# A minibinder for bacterial HPPK: side chains at the Tyr68–Asp78 surface

## The target and its site

The target is 2-amino-4-hydroxy-6-hydroxymethyldihydropteridine pyrophosphokinase (HPPK) from bacteria, an enzyme of folate biosynthesis; the chain used here may be one domain of it. Every structure and every outcome below is computed by a structure prediction model, and none has been tested at the bench.

Target sequence: MILIGLGANLPSEHGTPAQTLEVAKNHLIENKVQVLASSRTWLSSPVPYSEDQPWYANAVIAVKTDLYPAPLLALLQDIEADFGRVRTVKDAPRILDLDLLAYNDEVMASEYLTLPHPRLHERAFVLKPLMEITQEWVHPYLNKTLMGMIRDLDPKQKTTPLAKGEEYRVAG

The binder is a 79-residue, mostly helical minibinder.

Starting design: QSIDELVNELALAMIKYRRDKTEEGEEEVEKKMEKVVEAIAKSGDPEEALKELKKRVPTSPFFKRFIKRLAEMLLKYLQ

Co-folded model of the target and the binder:
């Protein structure tokens, strides 16, 4: 199972952060990445908390692709760049974040690519959307179940679904 | 080292160069491209190997330029 995390917390030319995530999925499809399943959009508070930073819109998708892990990561970065063409301020809110979370059972660490994503198991805005896609996922390095990782989450993370019962469908 | 592994290494070098934009990073990308070209050229079917490689990388403008450059380097290598 190849898993991608999506995040946005600023309006874009595509509309709200949630609308930005939907457009990002279409860019993936146009680039040889088939979306097999998508979570709902979830809202999460910034960490550390800041009254001046908006809440994040987050989703997780499962995909099918022939792209190798590093080429896939490079594509995600190309799409991020297209959405936010100039990044001149360190730690500024981004229009779009795309994270490669897992690539099947691959366990790897390099300077620019770590699989599974090193913070995946600590993030409510990843694990809670992921539960909507699969309940049986096991972390290939930690050997922890998805429910086990959710149980271990820091309860200070505030994450809630954006729209009840709404389903994301992509032709595939 | 397989073509698949060399393509992943090339893609990692490209990611590094995109972030750092150093002359050293550009030289590393070129070095990794040369290794991919050599592996394709020494394969039993260089045209088929290049065709398979194209399936494994994105079609974005950045990768299209790399594929074009790689094909040019392969033609020179095979002469």
């Amino acid at each position: 199972m190849i898993l991608i995390g999506l995040g946005a917390n600023l309006p874009s030319e595509h509309g709200t952060p949630a609308q930005t995530l939907e457009v990002a999925k279409n860019h993936l499809i146009e680039n040889k990445v088939q979306v097999l399943a998508s979570s709902r959009t979830w809202l999460s508070s910034p960490v550390p908390y800041s009254e001046d930073q908006p809440w994040y819109a987050n989703a997780v998708i499962a995909v099918k692709t022939d792209l190798y892990p590093a080429p896939l990561l490079a594509l995600l970065q190309d799409i991020e760049a297209d959405f936010g063409r100039v990044r001149t301020v360190k730690d500024a809110p981004r229009i779009l974040d795309l994270d490669l979370l897992a690539y099947n059972d691959e366990v790897m660490a390099s300077e620019y690519l770590t699989l599974p994503h090193p913070r995946l198991h600590e993030r409510a805005f990843v694990l809670k959307p992921l539960m909507e896609i699969t309940q049986e996922w096991v972390h290939p390095y930690l050997n922890k179940t998805l429910m086990g990782m959710i149980r271990d989450l820091d309860p200070k993370q505030k994450t809630t679904p954006l729209a009840k019962g709404e389903e994301y469908r992509v032709a595939g | 080292q397989s073509i698949d592994e060399l393509v992943n290494e090339l893609a990692l070098a490209m990611i590094k160069y995109r972030r750092d934009k150093t002359e050293e990073g550009e030289e590393e990308v070129e070095k990794k491209m040369e290794k991919v070209v050599e592996a394709i050229a020494k394969s039993g079917d260089p045209e088929e190997a290049l065709k398979e490689l194209k399936k494994r990388v994105p079609t974005s403008p950045f990768f299209k330029r790399f594929i074009k450059r790689l094909a040019e380097m392969l033609l020179k290598y095979l002469q």

The site centers on a target helix running from about Pro69 to Asp78. Its exposed face is largely nonpolar (Ala70, Pro71, Leu73, Ala74, Leu75) and ends in the polar pair Gln77 and Asp78. Beside it lie a loop with Asp66, Leu67 and Tyr68, a separate loop residue, Lys32, and Tyr112. In the starting design, binder helix 1 lies along the target helix and reaches Tyr68 and Tyr112. The end of binder helix 3, the loop after it and the start of helix 4 cover Lys32, Asp66 to Tyr68, and Pro71 to Asp78.

## The 58–63 segment and the middle of helix 1

The first design carries three substitutions, V29A, P58G and F63H. Binder Val29, in helix 2, has no steady contact with the target. Binder Pro58, in the loop after helix 3, packs against target Leu67, Pro71 and Leu75, while binder Phe63, in helix 4, packs against Ala74. If the binder undergoes V29A, P58G and F63H together, its complex with the target is predicted to form far less readily. The starting design remains the running best. The model no longer places the binder with confidence, so no new contacts can be read. A likely reason is that glycine and histidine offer less nonpolar surface to a nonpolar patch, but the three changes cannot be separated here.

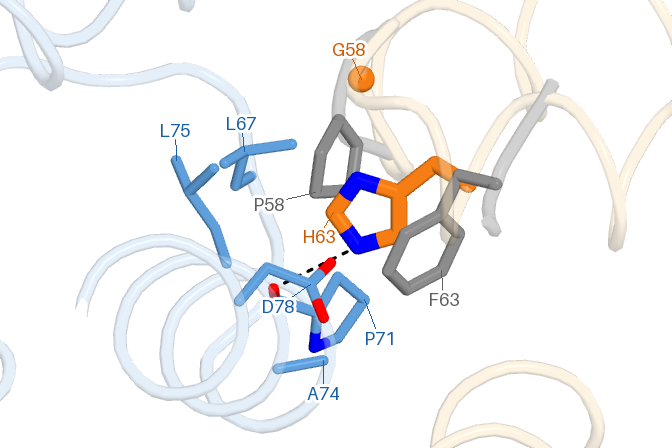
Close-up of F63H and P58G, with target residues Leu67, Pro71, Ala74, Leu75 and Asp78; the old side chains are gray, the new ones orange and the target's residues blue. These views use one predicted model apiece and draw its polar contacts as dashes; the text follows the consensus of the predictions, so the two can differ.

The next design makes one substitution, A11L. Binder Ala11 sits in the middle of helix 1, where its small side chain packs against target Ala70 and Pro71. Put simply, A11L makes this binder stick to the target much less tightly, according to the prediction. The starting design is still the running best. Again there is no trustworthy placement from which to read contacts. Leucine is as nonpolar as the site could ask for, so size is the probable problem: a bulkier side chain may not fit where the two helices run close.

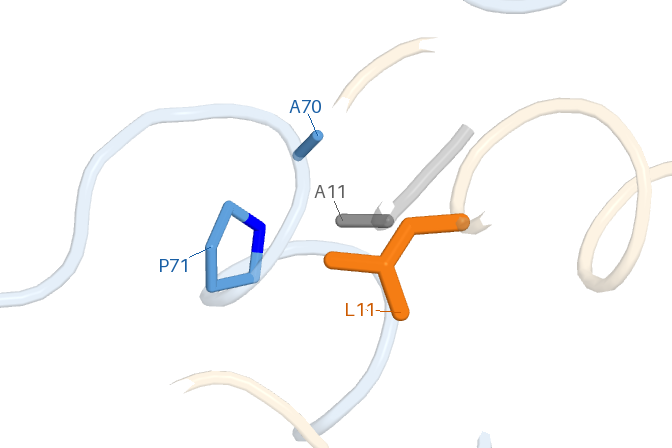
Close-up of A11L, with target residues Ala70 and Pro71.

## The end of helix 3, near Lys32 and Asp66

Here the substitution is K55R. Binder Lys55, near the end of helix 3, only grazes target Lys32, Asp66 and Leu67. Entry — K55R, binder against the target: a large predicted improvement on the running best. The substitution is carried forward. Arg55 now packs against Asp66 and forms a salt bridge with it, and its backbone hydrogen-bonds to Lys32. Opposite charges make the new pairing with Asp66 a plausible contributor, although lysine carries the same positive charge and this single comparison does not prove that the salt bridge is responsible.

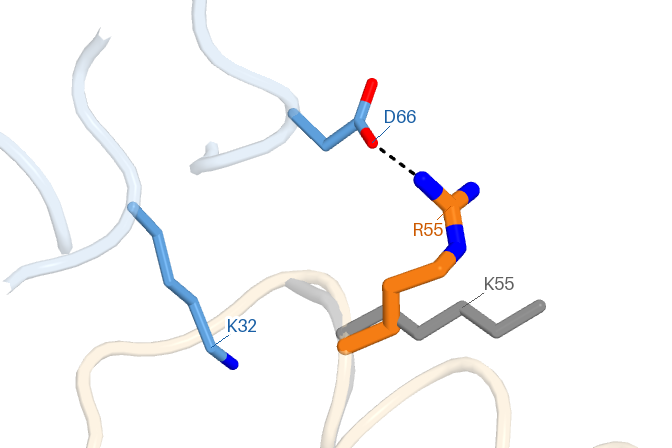
Close-up of K55R, with target residues Lys32 and Asp66.

## The Tyr68 edge

The substitution D4Q falls near the start of helix 1. Binder Asp4 hydrogen-bonds to target Tyr68 and packs against it. Predicted binding affinity following D4Q turns out higher, and the substitution joins K55R in the running best. Gln4 keeps the packing on Tyr68 but loses the hydrogen bond, so the listed contacts alone do not account for the gain. One possibility is that a neutral side chain is easier to bury against the tyrosine ring than a charged carboxylate.

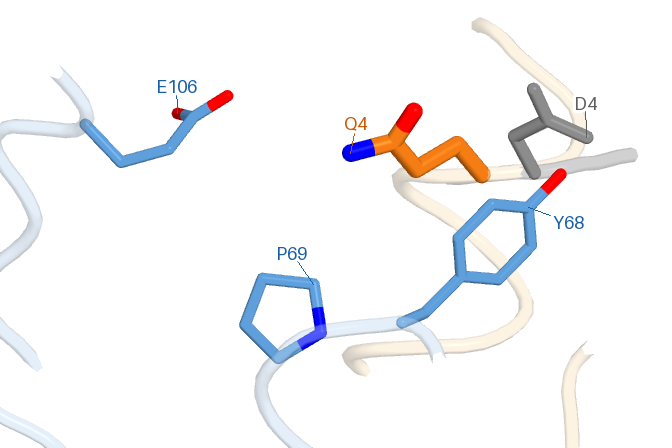
Close-up of D4Q, with target residues Tyr68, Pro69 and Glu106.

## The loop between helices 3 and 4

P58G now appears alone. In the running best, binder Pro58 still packs against target Leu67, Pro71 and Leu75. If P58G is made, binding to the target is likely to be poorer, by the model's estimate, and the substitution is not kept. Gly58 merely skims Leu67. The effects spread to its neighbors: the backbone hydrogen bonds from binder Lys54 and Val57 to target Lys32 disappear, as does the packing of binder Arg56 on Asp66. Glycine has no side chain to cover the nonpolar patch, and its flexibility may also loosen the loop.

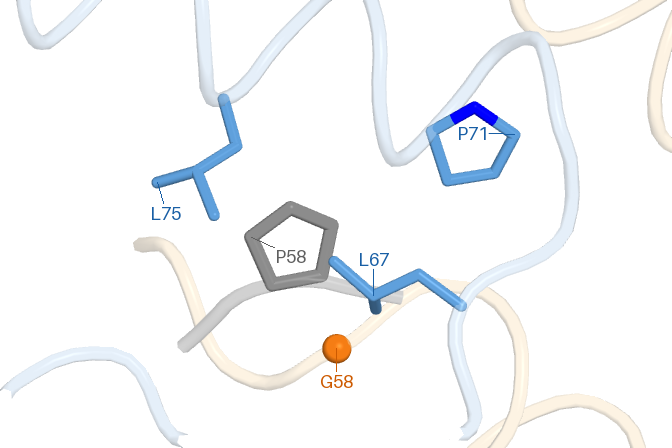
Close-up of P58G, with target residues Leu67, Pro71 and Leu75.

One position earlier, the substitution is V57A. Binder Val57 packs against target Pro71 and makes a backbone hydrogen bond to Lys32. Assuming the binder acquires V57A, the complex with the target is predicted to be far less stable, and the running best does not change. Ala57 makes only slight contact with Leu67. Binder Thr59 gains a hydrogen bond to Asn31, but three contacts vanish elsewhere: the Lys54 backbone bond to Lys32, the backbone pairing of Arg56 with Tyr68, and the packing of Phe63 on Pro71. Alanine's smaller nonpolar side chain probably fills the space beside Pro71 less well.

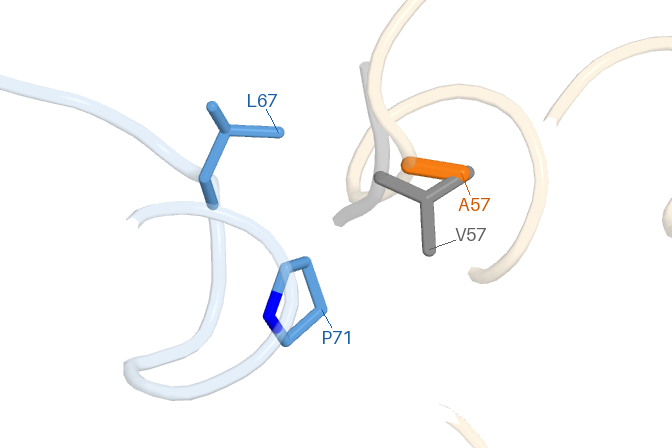
Close-up of V57A, with target residues Leu67 and Pro71.

## Helix 2 and the start of helix 4

The substitution A41L lies in helix 2. Binder Ala41 has no steady contact with the target. If the binder undergoes A41L, its complex with the target is predicted to form about as readily, and the running best stands. Leu41 has no steady contact either. A change away from the interface can easily leave predicted binding where it was.

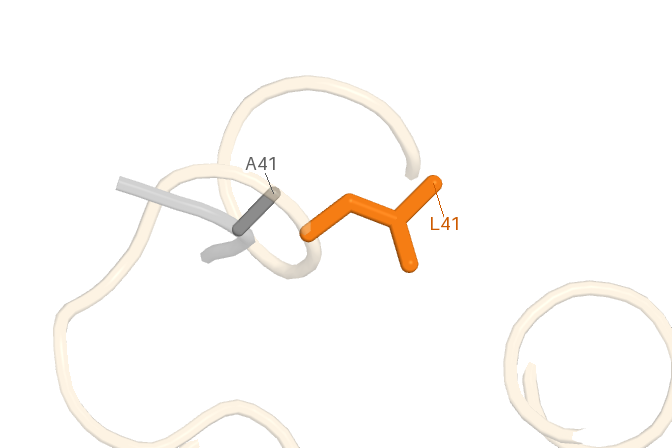
Close-up of A41L, where no target residue is close enough to be drawn.

At the start of helix 4, the substitution is F62M. Binder Phe62 is next to the well-packed Phe63 but makes only a glancing contact with target Asp78. Put simply, F62M makes this binder stick to the target about as before, in the model's view, so Phe62 is retained. Met62 touches Ala74 just as lightly. One large nonpolar residue replaces another at a spot that contributes little contact in either form.

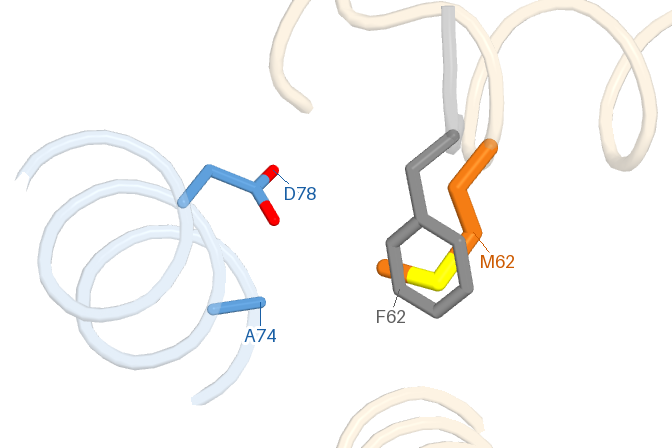
Close-up of F62M, with target residues Ala74 and Asp78.

## Helix 1 from Gln77 to Tyr112

The next design combines I3F, R18K and K54L. Binder Ile3 has no steady contact with the target. Binder Arg18, in helix 1, hydrogen-bonds to target Gln77 and forms a salt bridge with Asp78. Binder Lys54, in helix 3, offers a backbone hydrogen bond to Lys32. Entry — I3F, R18K and K54L, binder against the target: a large predicted regression from the running best. None of the three is carried forward. The placement is too uncertain to show what replaces the old contacts. Lysine keeps the positive charge of Arg18 but has fewer groups for hydrogen bonding, which may matter beside Gln77 and Asp78; even so, the loss cannot be assigned to any one change.

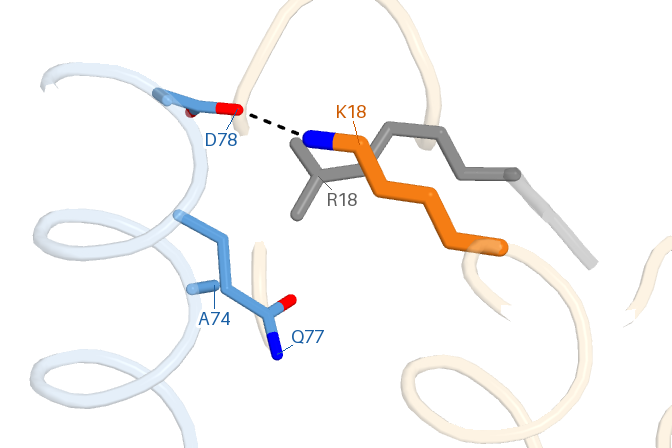
Close-up of R18K, with target residues Ala74, Gln77 and Asp78.

R19Q affects the neighboring position. Binder Arg19 packs against target Tyr112. Predicted binding affinity following R19Q turns out roughly unchanged, and the running best keeps Arg19. Gln19 packs on Tyr112 as well. The contact appears to need a side chain of some length more than it needs a positive charge.

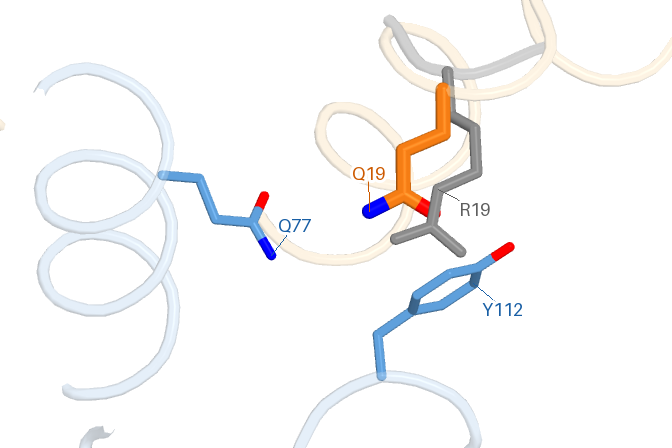
Close-up of R19Q, with target residues Gln77 and Tyr112.

## From Tyr112 back to the Asp66–Tyr68 loop

Another design brings together K16Y, R56Q and T59D. Binder Lys16 packs against target Tyr112. Binder Arg56, at the end of helix 3, hydrogen-bonds to the backbone of Asp66, packs on Asp66 and Tyr68, and pairs backbone to backbone with Tyr68. Binder Thr59 lightly touches Asn31 and Lys32. If K16Y, R56Q and T59D are made, binding to the target is likely to be poorer, according to the model, and all three are dropped. Tyr16 still packs on Tyr112. Gln56 hydrogen-bonds to the backbone of Asp66 and Tyr68 and packs on Leu67, Tyr68 and Pro71, whereas Asp59 has no steady contact. Pro58 gains packing on Ala74 and Phe63 on Asp78, but the backbone bonds from Lys54 and Val57 to Lys32 are lost, along with Val57's packing on Pro71. That loosening around Lys32 may explain the decline, though it cannot be traced to a single substitution.

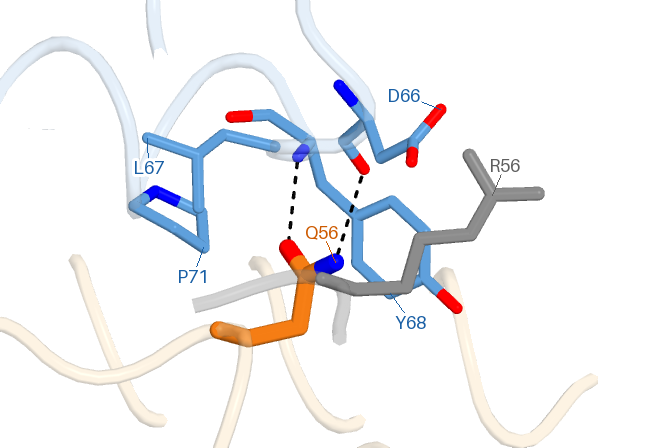
Close-up of R56Q, with target residues Asp66, Leu67, Tyr68 and Pro71.

In helix 1, the substitution is D20E. Binder Asp20 only brushes target Tyr112. Assuming the binder acquires D20E, the complex with the target is predicted to be about as stable as before, so Asp20 stays. The longer Glu20 does reach Tyr112 with a hydrogen bond. This extra polar contact brings no clear predicted benefit, perhaps because it forms at the rim of the interface.

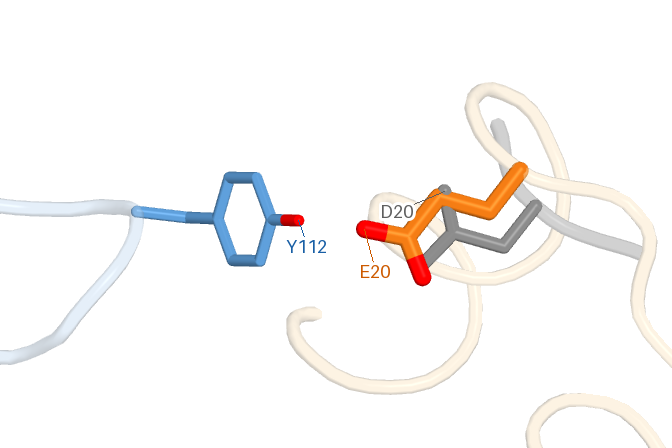
Close-up of D20E, with target residue Tyr112.

R55N revisits a position already changed. Binder Arg55 has its salt bridge and packing with target Asp66, plus a backbone hydrogen bond to Lys32. If the binder undergoes R55N, its complex with the target is predicted to form about as readily, and Arg55 remains in the running best. Asn55 touches Lys32, Asp66 and Leu67 only lightly, and binder Ser60 loses its hydrogen bond to Asp78. The salt bridge therefore does not look essential, and the contacts do not fully explain why arginine is favored so strongly over the original lysine.

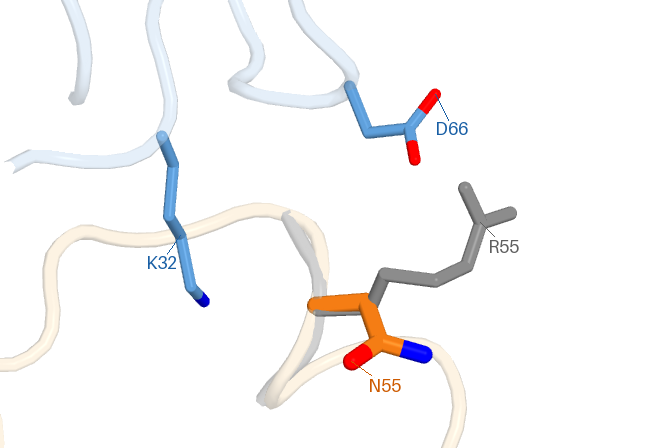
Close-up of R55N, with target residues Lys32 and Asp66.

Next door, R56L replaces the arginine that reaches the backbone of target Asp66, packs on Asp66 and Tyr68, and pairs with Tyr68 through its own backbone. Put simply, R56L makes this binder stick to the target much less tightly, as the model sees it, and Arg56 is kept. Leu56 has only faint contact with Asp66, Leu67 and Pro71, and both Val57 and Phe63 lose their packing on Pro71. Leucine cannot hydrogen-bond through its side chain, which probably leaves the polar groups around Asp66 unsatisfied.

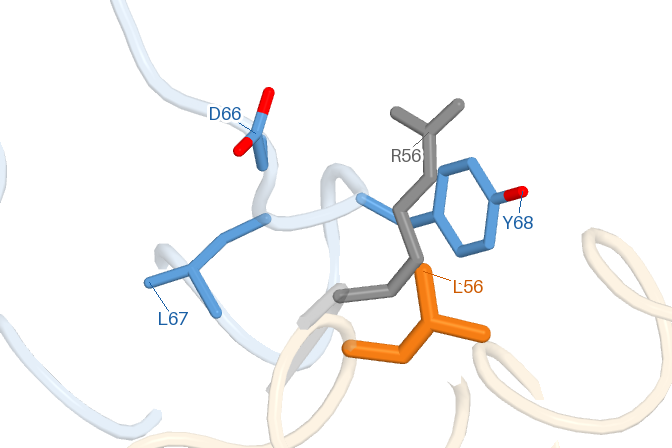
Close-up of R56L, with target residues Asp66, Leu67 and Tyr68.

## The start of helix 1, from Tyr68 to Ala70

This design combines I3F, N8D and E52D. Binder Ile3 has no steady contact, and binder Glu52, in helix 3, barely reaches target Tyr68. Binder Asn8 packs on Ala70 and hydrogen-bonds to its backbone. Entry — I3F, N8D and E52D, binder against the target: a predicted improvement on the running best. All three are carried forward. Asp8 keeps the hydrogen bond to the backbone of Ala70 and packs on Pro69 as well as Ala70. Phe3 lightly touches Tyr68, and Asp52 does no more than Glu52 did. Elsewhere, Gln4 gains packing on Pro69 and a hydrogen bond to Glu106, and Arg56 gains a hydrogen bond to Tyr68, while Arg56 stops packing on Asp66 and Pro58 on Leu67. The fuller contact around Pro69 may help, but the three changes are not tested separately.

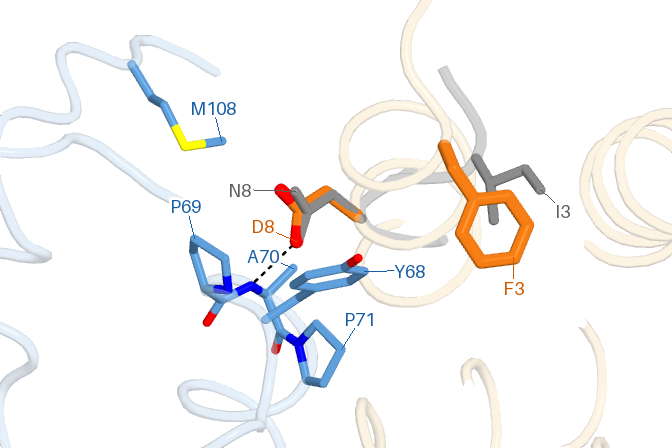
Close-up of N8D and I3F, with target residues Tyr68, Pro69, Ala70, Pro71 and Met108.

This last design is the overall best, and its predicted binding is far better than that of the starting design. It carries I3F, D4Q, N8D, E52D and K55R.

Final design: QSFQELVDELALAMIKYRRDKTEEGEEEVEKKMEKVVEAIAKSGDPEEALKDLKRRVPTSPFFKRFIKRLAEMLLKYLQ

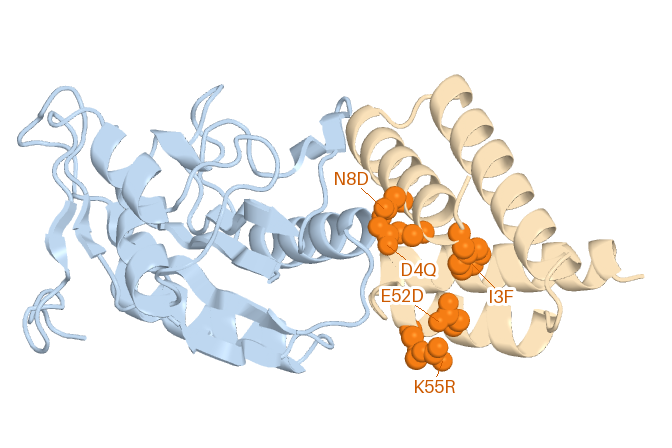
The whole final complex, with the target in pale blue, the binder in pale orange and the side chains that differ from the start as orange spheres.

## What this target wants from a binder

The predictions favor close nonpolar cover over target Pro71 and its neighbors. Binder position 57 wants valine rather than alanine, and position 58 wants proline rather than glycine. Phenylalanine at 63 fits the same pattern, though its replacement is tried only in company. Position 11 wants a small side chain: alanine suits it, and leucine is to be avoided.

Around the Asp66–Tyr68 loop, position 56 favors arginine, which combines polar reach with packing; leucine there is strongly disfavored, and glutamine appears only in a weaker combination. At position 55, arginine is far better than lysine but no better than asparagine, so a salt bridge to Asp66 is not a firm requirement. Position 4 prefers neutral glutamine to aspartate. Aspartate at position 8 keeps the bond to Ala70's backbone, but its own share of the benefit is unknown.

Arginine at 18 matches Gln77 and Asp78, and replacing it is a risk not yet isolated. Near Tyr112, positions 19 and 20 tolerate similar-sized polar alternatives. The changes at positions 41 and 62 make little predicted difference, so the effort is better spent on the loop after helix 3 and the inner face of helix 1.